Mutating a nanobody against a Bacteroidota HNH domain protein

The starting design is a 120-residue nanobody, modelled against a largely helical patch of an HNH domain-containing protein from Bacteroidota. Structures and binding effects alike come from computation, not measurement. Residues are numbered sequentially along each chain, not by an antibody scheme.

Target: MSISTEVKRKLWASSGGYCGKPDCHADLFPFFESGEITNIEELAHIIGQRENGPRGKNNLPISQRDEFENIILLCPTCHTTIDKNPQLFPNDTIKQWKKNHVESIKNLFHAPKFDSRKEAAKYLRLLFAENKAIFDKYGPYSENAKTKPMETEFMWEKLSIQKLLPNNRKIESTVEQNQELLRDNEFGLFIEFKLHRAGFEYNKISGDVNSTVPTFPIDFENIFQ

Starting nanobody: QVQLQESGGGLVQAGGSLRLSCAASGSSISRYFMDWDRQAPGKQRELVATITRYGWTYYADSVKGRFTISRDNAKNTVYLQMNSLKPEDTAVYYCNALKLDDDGSIESYWGQGTQVTVSS

Folding the sequences together gives this model.
């Protein structure tokens, strides 16, 4: 029995790359001294996968226990904690953790309002820089992709869904919230970026490798600058 | 399960071109990494080109700029366009489909190979 690729993609998109336990929120892609990013996510069953496992005595059929609604992304420490202490972490508590976490990720798109182009540009630069670092390290032209294409593309897929998609949504929301700061030549760049964001998101969530992604507008990284 | 059948090999003079095809059946190749490998007599099999699920391509240094891998998922087929062929390219060329399973193991399926001979 295994969790389907489609369920994994939904879990990745809804987690934002963070542990779903409320008092943790650990980054599931920690950075190490070598400059490498490692994926430490664990797919935790809320109702145990088997009847004799943690929280496994339940009317939910075994065949449905690998579905999206029954799985939460956790770091290894939190996953072990809930499975070793099932009496302290009943099903309904963990279901509420997941619901709250998904809602918090949606609320990350609540964008700040800035008084000046300089402040807006400074904020956006951090998001662009993270996206660029991921692309340079794990994207198609990276040294990692040339030497380890299978492992690198797998990491790129997870980082795209869990980091790039939320960052791109935050960039879009921030520019929308601060539209009065745009110059005339920047409106077109923003429209092109929105098309790129939507197409890239569709490509990564649907798994349709044949979908066409509109080109990222090259001057957009300098918006508000 | 994926079955792979290579075609397009043959005899060609140095400087010439060939296009190899790898037709897949049994399953769609859209979820597979597709490789072309080659093996010359008395030598170990070597990776020539890779195309990923998203269409990223990578090549051995010995063939960069001369060979182009491509895939057509609708036709369930992978191609290797070989230009500026050299006698050193003489080998049996194999198509390989690879998929990484959830447990970290690699499913791998090979074709039977097609001979490419480049005369001087």
């Amino acid at each position: 029995m295994s969790i389907s690729t489609e369920v994994k993609r939904k879990l990745w998109a809804s987690s934002g790359g963070y542990c779903g336990k409320p008092d943790c929120h650990a980054d599931l892609f920690p950075f190490f001294e070598s400059g490498e990013i490692t994926n430490i996510e664990e797919l935790a069953h809320i109702i145990g996968q088997r009847e004799n496992g943690p929280r496994g005595k339940n009317n939910l059929p075994i065949s449905q226990r690998d579905e999206f609604e029954n799985i939460i992304l956790l770091c290894p420490t939190c996953h072990t904690t809930i499975d070793k202490n099932p009496q302290l972490f009943p099903n309904d508590t963990i279901k509420q953790w997941k619901k709250n976490h998904v809602e918090s990720i949606k609320n990350l798109f609540h964008a700040p309002k800035f008084d000046s182009r300089k402040e807006a540009a400074k904020y956006l630069r951090l998001l662009f820089a993270e996206n660029k670092a991921i692309f340079d390290k794990y994207g198609p032209y990276s040294e990692n992709a040339k030497t380890k294409p299978m492992e690198t593309e797998f990491m790129w897929e997870k980082l795209s869904i869990q980091k790039l998609l939320p960052n791109n949504r935050k960039i879009e929301s921030t520019v929308e919230q601060n539209q009065e700061l745009l110059r005339d030549n920047e409106f077109g760049l923003f429209i092109e970026f929105k098309l790129h964001r939507a197409g890239f998101e569709y490509n990564k969530i649907s798994g349709d490798v044949n979908s066409t992604v509109p080109t990222f507008p090259i001057d957009f990284e300098n918006i508000f600058q | 399960q994926v079955q792979l059948q290579e075609s397009g090999g043959g005899l060609v003079q140095a400087g010439g071109s060939l296009r190899l095809s790898c037709a897949a059946s049994g399953s769609s190749i859209s979820r597979y990494f597709m490789d072309w490998d080659r093996q010359a007599p008395g030598k170990q099999r070597e990776l020539v080109a890779t195309i990923t699920r998203y269409g990223w391509t990578y090549y051995a240094d010995s063939v960069k700029g001369r060979f182009t891998i491509s895939r057509d998922n609708a036709k369930n087929t992978v191609y290797l366009q070989m230009n500026s062929l050299k006698p050193e390219d003489t080998a049996v060329y194999y198509c390989n489909a690879l998929k990484l399973d959830d447990d970290g193991s690699i499913e791998s399926y090979w074709g039977q190979g097609t001979q490419v001979t480049v005369s001087s």

In CDR2, Thr52, Arg53 and Tyr54 gather around the target's Glu153, with the latter two also reaching its Glu157. Trp56 lies against the target's Gly139, Pro140, Ala145, Glu153 and Trp156, and Tyr58 hydrogen-bonds to the Pro140 backbone. Phe33 of CDR1 joins Leu98, Leu100 and Ile106 of CDR3 around the target's Met150, while Asp102 forms a salt bridge with its Lys8. Each variant is built on, and compared with, the best design so far, the parent sequence.

The first variant, p.Thr52Ser, p.Arg53His, p.Asp102Glu and p.Ile106His, is predicted to impair binding severely. The model cannot place it reliably. Histidine is shorter than arginine and mostly uncharged, so it probably cannot replace the salt bridges to the target's Glu153 and Glu157, though any of these mutations could contribute.

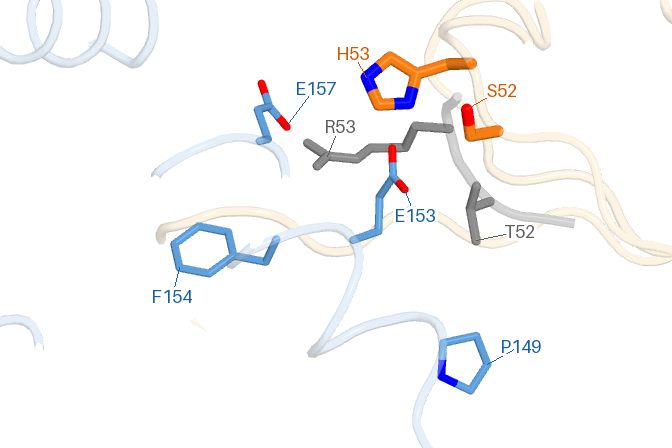
Here p.Arg53His and p.Thr52Ser appear near target Glu153 and Glu157, with old side chains gray, new ones orange and target residues blue. Only one of the repeated predictions is pictured each time, with dashes for its possible hydrogen bonds; the text counts only contacts that most of the models share.

On its own, p.Trp56Leu is computed to be highly unfavorable. No dependable pose remains. Leucine is still hydrophobic, so the likely loss is the broad, flat indole that spans from the target's Gly139–Pro140 loop to its Glu153 and Trp156.

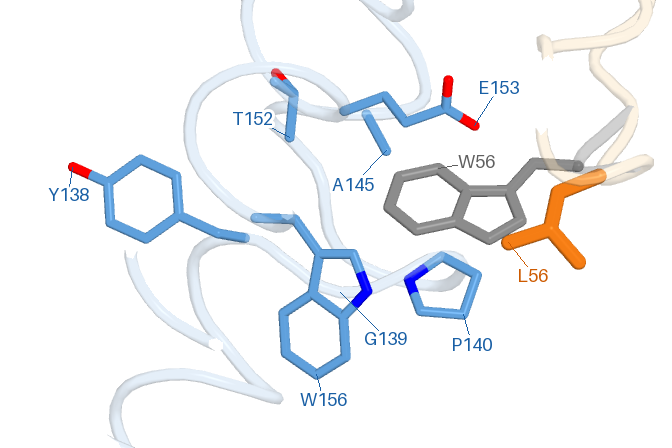
The p.Trp56Leu mutation is overlaid on the parent's pose near target Pro140, Ala145, Glu153 and Trp156.

Combining p.Tyr54Leu, p.Thr57Glu, p.Leu98Gly and p.Leu100Tyr is predicted to improve binding, and this becomes the parent sequence. Leu54 keeps the backbone hydrogen bond to the target's Glu153 and packs against Glu157, where tyrosine made a hydrogen bond. Tyr100 adds the target's Glu151 to the Met150 and Phe154 that leucine covered. Gly98 gives up its contact, and position 57 has no lasting one either way.

The nanobody also shifts, bringing Thr50 and Thr52 onto the target's Met150, while Arg53 loses its salt bridge to Glu153 and Tyr58 its bond to Pro140. Removing bulk at 98 may allow this reseating, but the credit belongs to the set.

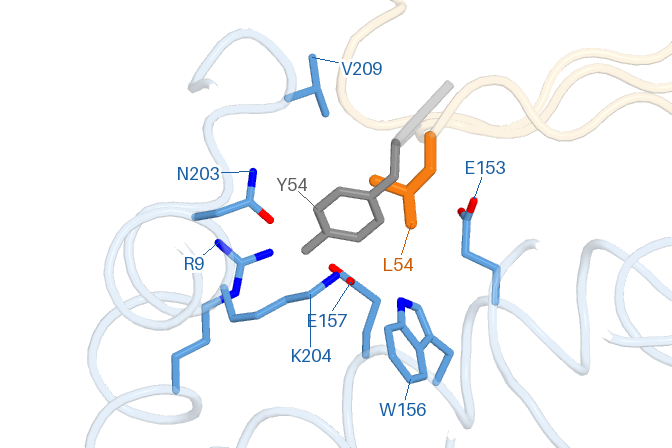
The p.Tyr54Leu mutation is shown with target Glu153, Glu157 and Val209.

With p.Leu54Val and p.Trp56Glu, predicted affinity is far lower, and the binding mode is unresolved. Valine shortens a packing side chain, while glutamate replaces the indole with a negative charge near the target's Glu153. Given the leucine result, losing Trp56 could be explanation enough.

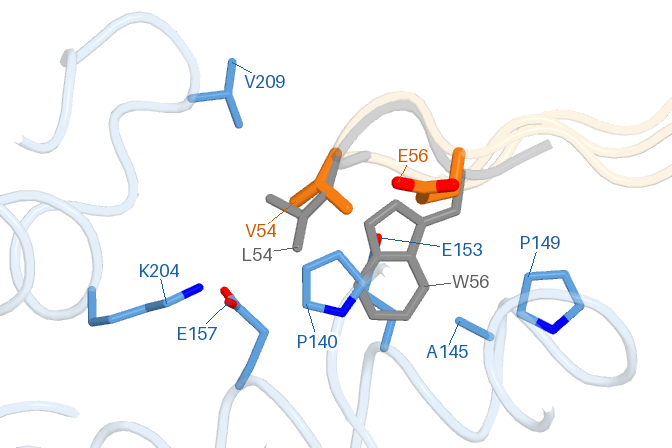
Overlaid on the parent's pose, p.Trp56Glu and p.Leu54Val appear near target Pro140, Glu153 and Glu157.

The set p.Phe33Asp, p.Leu54Tyr, p.Tyr100Leu and p.Asp101Arg is predicted to diminish binding greatly. It yields no convincing complex. Positions 54 and 100 merely regain their starting residues, though in a changed setting. Asp33 would put a charge by the target's nonpolar Met150, and Arg101 reverses one at the edge of its Phe154; these effects cannot be separated.

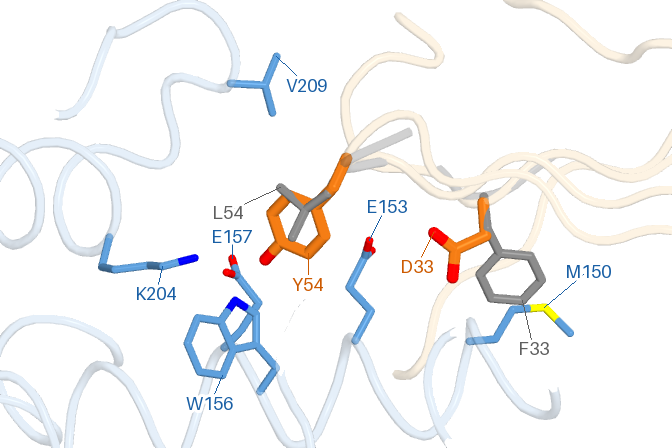
Overlaid on the parent's pose, p.Leu54Tyr and p.Phe33Asp appear with target Met150, Glu153 and Glu157.

The single mutation p.Tyr58Lys is predicted to boost binding and is carried forward. Since the shift, Tyr58 has only rested on the target's Pro149. Lysine keeps that contact, packs against Thr147 and hydrogen-bonds to its backbone. A flexible chain ending in a donor seems to suit this spot better than a rigid ring.

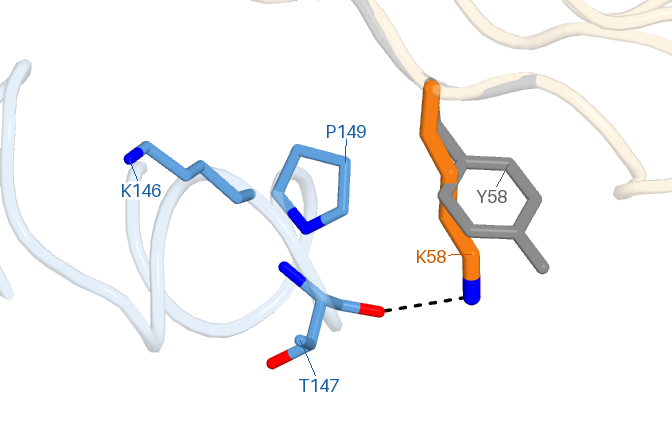
The p.Tyr58Lys mutation is shown beside target Lys146, Thr147 and Pro149.

Together, p.Asp35Gly, p.Arg53Tyr, p.Tyr100Val and p.Asp101Asn are computed to be strongly unfavorable. The nanobody's placement becomes uncertain. Tyrosine cannot reproduce Arg53's salt bridge to the target's Glu157, and valine would cover less of its Met150, Glu151 and Phe154. These are likelier causes than the aspartates, which had little or no contact.

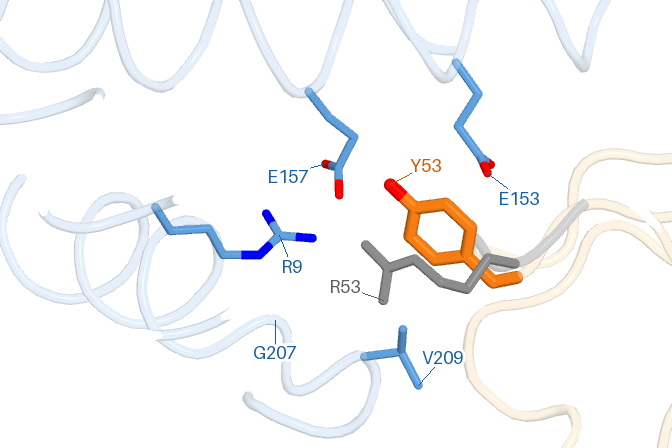
The p.Arg53Tyr mutation is overlaid on the parent's pose near target Arg9, Glu157 and Gly207.

Predicted affinity is lower for p.Phe33Trp, p.Leu54Arg, p.Tyr100Phe and p.Asp102Ser. Trp33 and Phe100 touch the same target residues as their predecessors. Arg54 gains a salt bridge to the target's Glu157 and a hydrogen bond to Asn203, but approaches the like-charged Lys204, and the binder's Arg53 loses its own bridge to Glu157. Ser102 lets go of the target's Lys8. The new arginine apparently just takes over an existing ion pair while another is lost.

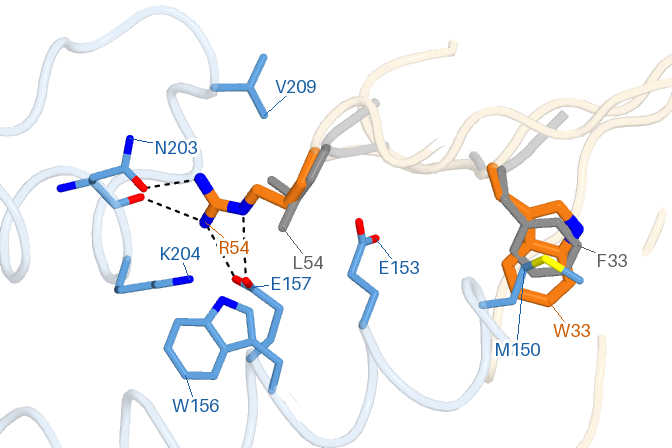
The mutations p.Leu54Arg and p.Phe33Trp are shown with target Met150, Glu157, Asn203 and Lys204.

A variant carrying p.Leu54Tyr, p.Trp56Gln, p.Tyr100Phe and p.Gly104Ser is predicted to impair binding heavily. Its pose is too uncertain to interpret. Tyr54 and Phe100 have each appeared in well-defined complexes, and Gly104 only grazed the target's Phe154, so suspicion falls mainly on exchanging the indole for a smaller, polar glutamine.

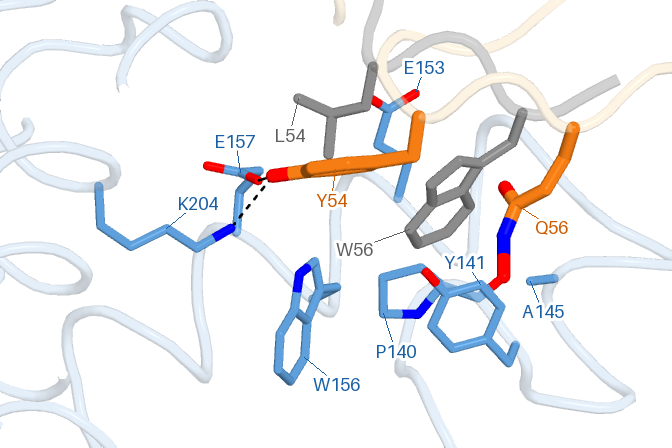
The mutations p.Trp56Gln and p.Leu54Tyr are shown with target Pro140, Ala145, Glu153 and Trp156.

The pair p.Phe33Gly and p.Lys99Glu is computed to be favorable, giving a new parent sequence. Phe33 packed against the target's Met150, which glycine hardly reaches, and neither residue at 99 makes a lasting contact. The contacts do not explain this gain.

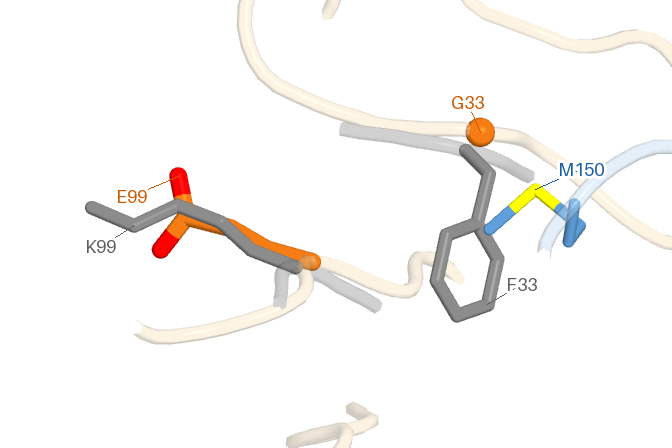
The mutations p.Phe33Gly and p.Lys99Glu are shown with target Met150.

Introducing p.Leu54Arg with p.Trp56Phe is predicted to diminish binding sharply. No trustworthy pose emerges. Arg54 was compatible with a defined pose earlier, which suggests that even an aromatic phenylalanine cannot stand in for Trp56, although it is not tested alone.

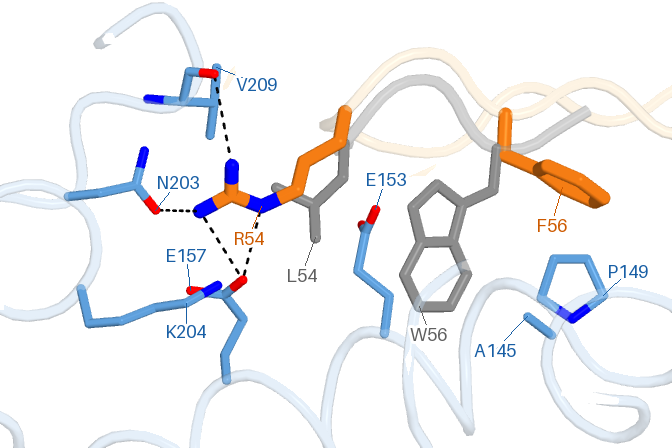
The mutations p.Leu54Arg and p.Trp56Phe are shown with target Ala145, Pro149, Glu153 and Glu157.

For p.Arg53Asn, p.Lys58His, p.Asp101Val and p.Asp102Gln, predicted affinity is much lower. The model settles on no clear arrangement. Neutral amides at 53 and 102 cannot form the salt bridges to the target's Glu157 and Lys8, and histidine may fall short of its Thr147 backbone.

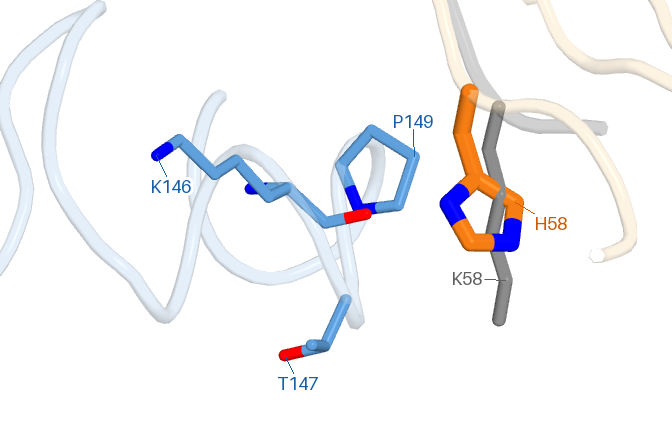
The p.Lys58His mutation is shown beside target Thr147 and Pro149.

Making p.Arg53Asn, p.Leu54Pro, p.Tyr100Ser and p.Asp102Ser at once is computed to be very unfavorable. Again the docking is ill defined. The same charges disappear, along with the ring over the target's Met150 and Phe154. Proline also lacks an amide hydrogen and restricts the loop, which could disrupt the backbone bond to the target's Glu153.

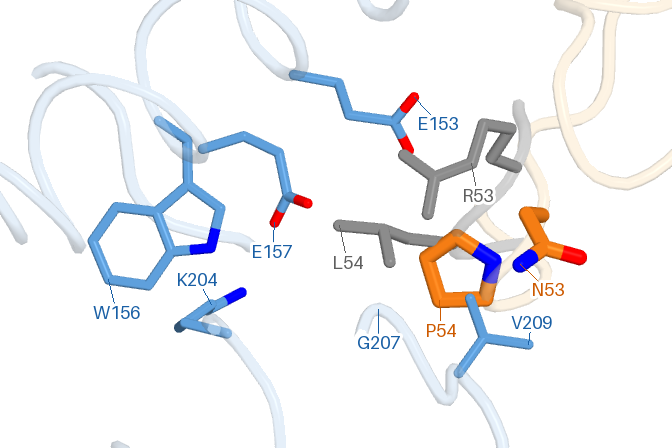
Overlaid on the parent's pose, p.Leu54Pro and p.Arg53Asn appear near target Glu153, Glu157 and Val209.

The double mutation p.Arg53Trp and p.Tyr100Asn is predicted to impair binding substantially. Trp53 packs widely, from the target's Arg9 to its Val209, and hydrogen-bonds to Glu153, but the Glu157 salt bridge is gone. Asn100 retains only the target's Phe154, Thr50 leaves its Met150, and the binder's Arg31 nears the like-charged target Arg9. The added packing seems unable to repay these losses.

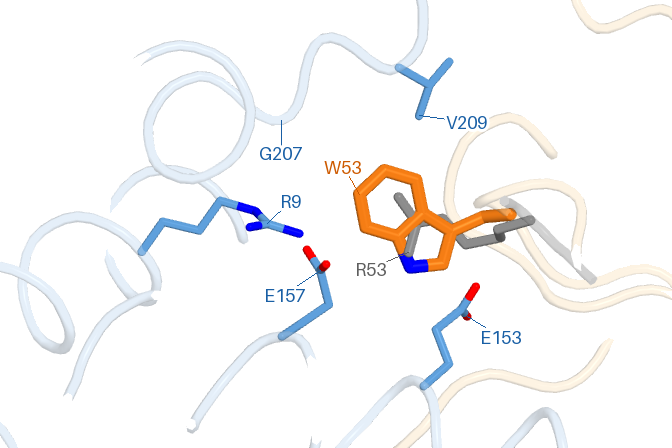
The p.Arg53Trp mutation is shown with target Arg9, Glu153, Glu157 and Val209.

With p.Ser108Asn, predicted affinity is essentially unchanged, and the parent sequence stays. Neither side chain engages the target steadily, consistent with a neutral exchange.

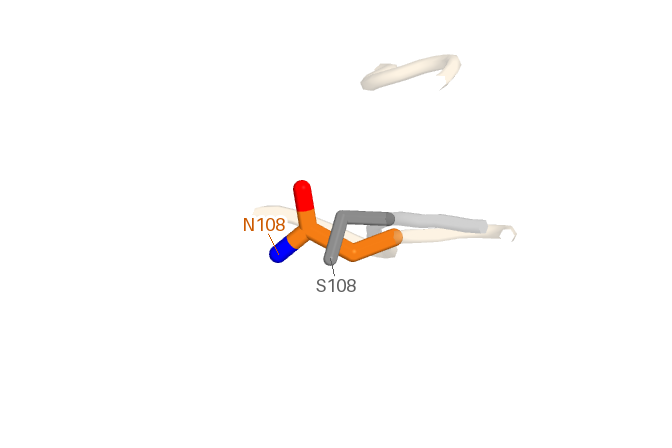
The p.Ser108Asn mutation is shown with no target residue close enough to draw.

The reversion p.Gly33Phe is computed to be unfavorable. Yet it restores packing against the target's Met150, and Arg53 gains a hydrogen bond to the target's Gly207 backbone. Because Glu99 stays, this isolates a preference for glycine over phenylalanine at 33. The ring may crowd the other residues around Met150, but the contacts do not establish that.

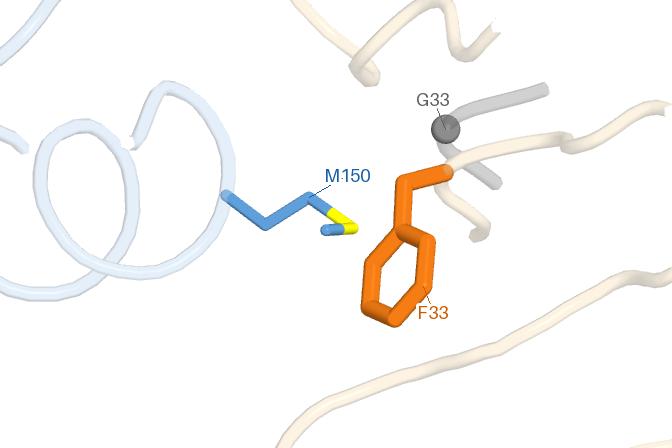
The p.Gly33Phe mutation is shown beside target Met150.

The best design overall carries p.Phe33Gly, p.Tyr54Leu, p.Thr57Glu, p.Tyr58Lys, p.Leu98Gly, p.Lys99Glu and p.Leu100Tyr. Its predicted binding is far better than the starting design's, and the modelled interface is of moderate confidence.

Final nanobody: QVQLQESGGGLVQAGGSLRLSCAASGSSISRYGMDWDRQAPGKQRELVATITRLGWEKYADSVKGRFTISRDNAKNTVYLQMNSLKPEDTAVYYCNAGEYDDDGSIESYWGQGTQVTVSS

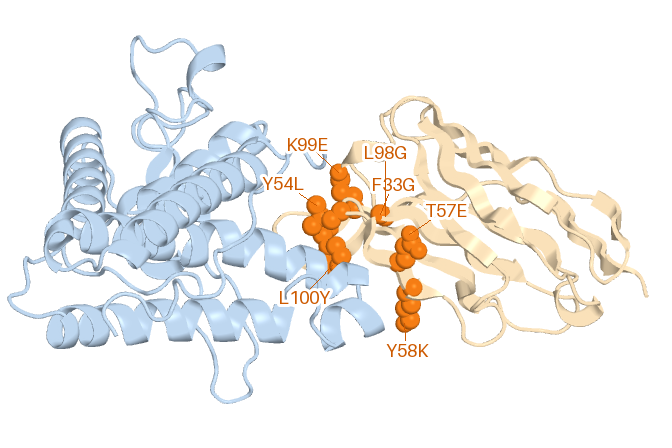
The final complex has the target pale blue, the nanobody pale orange and side chains that differ from the start as orange spheres.

Against this target, the predictions favor a binder centered on CDR2. Single mutations support tryptophan at 56, spanning the target's Pro140, Ala145 and Trp156; lysine at 58, reaching its Thr147 backbone; and glycine over phenylalanine at 33. Evidence from combined mutations is less direct, but favors Arg53 paired with the target's Glu157, Asp102 paired with its Lys8, and a large aromatic at 100 over its Met150, Glu151 and Phe154. Leucine serves at 54, with its backbone bonded to the target's Glu153, while Thr50 and Thr52 sit against its Met150.

The predictions argue against shrinking Trp56, neutralizing either salt bridge, putting a small residue at 100 or restoring the ring at 33. Extra contacts alone do not ensure better predicted binding here.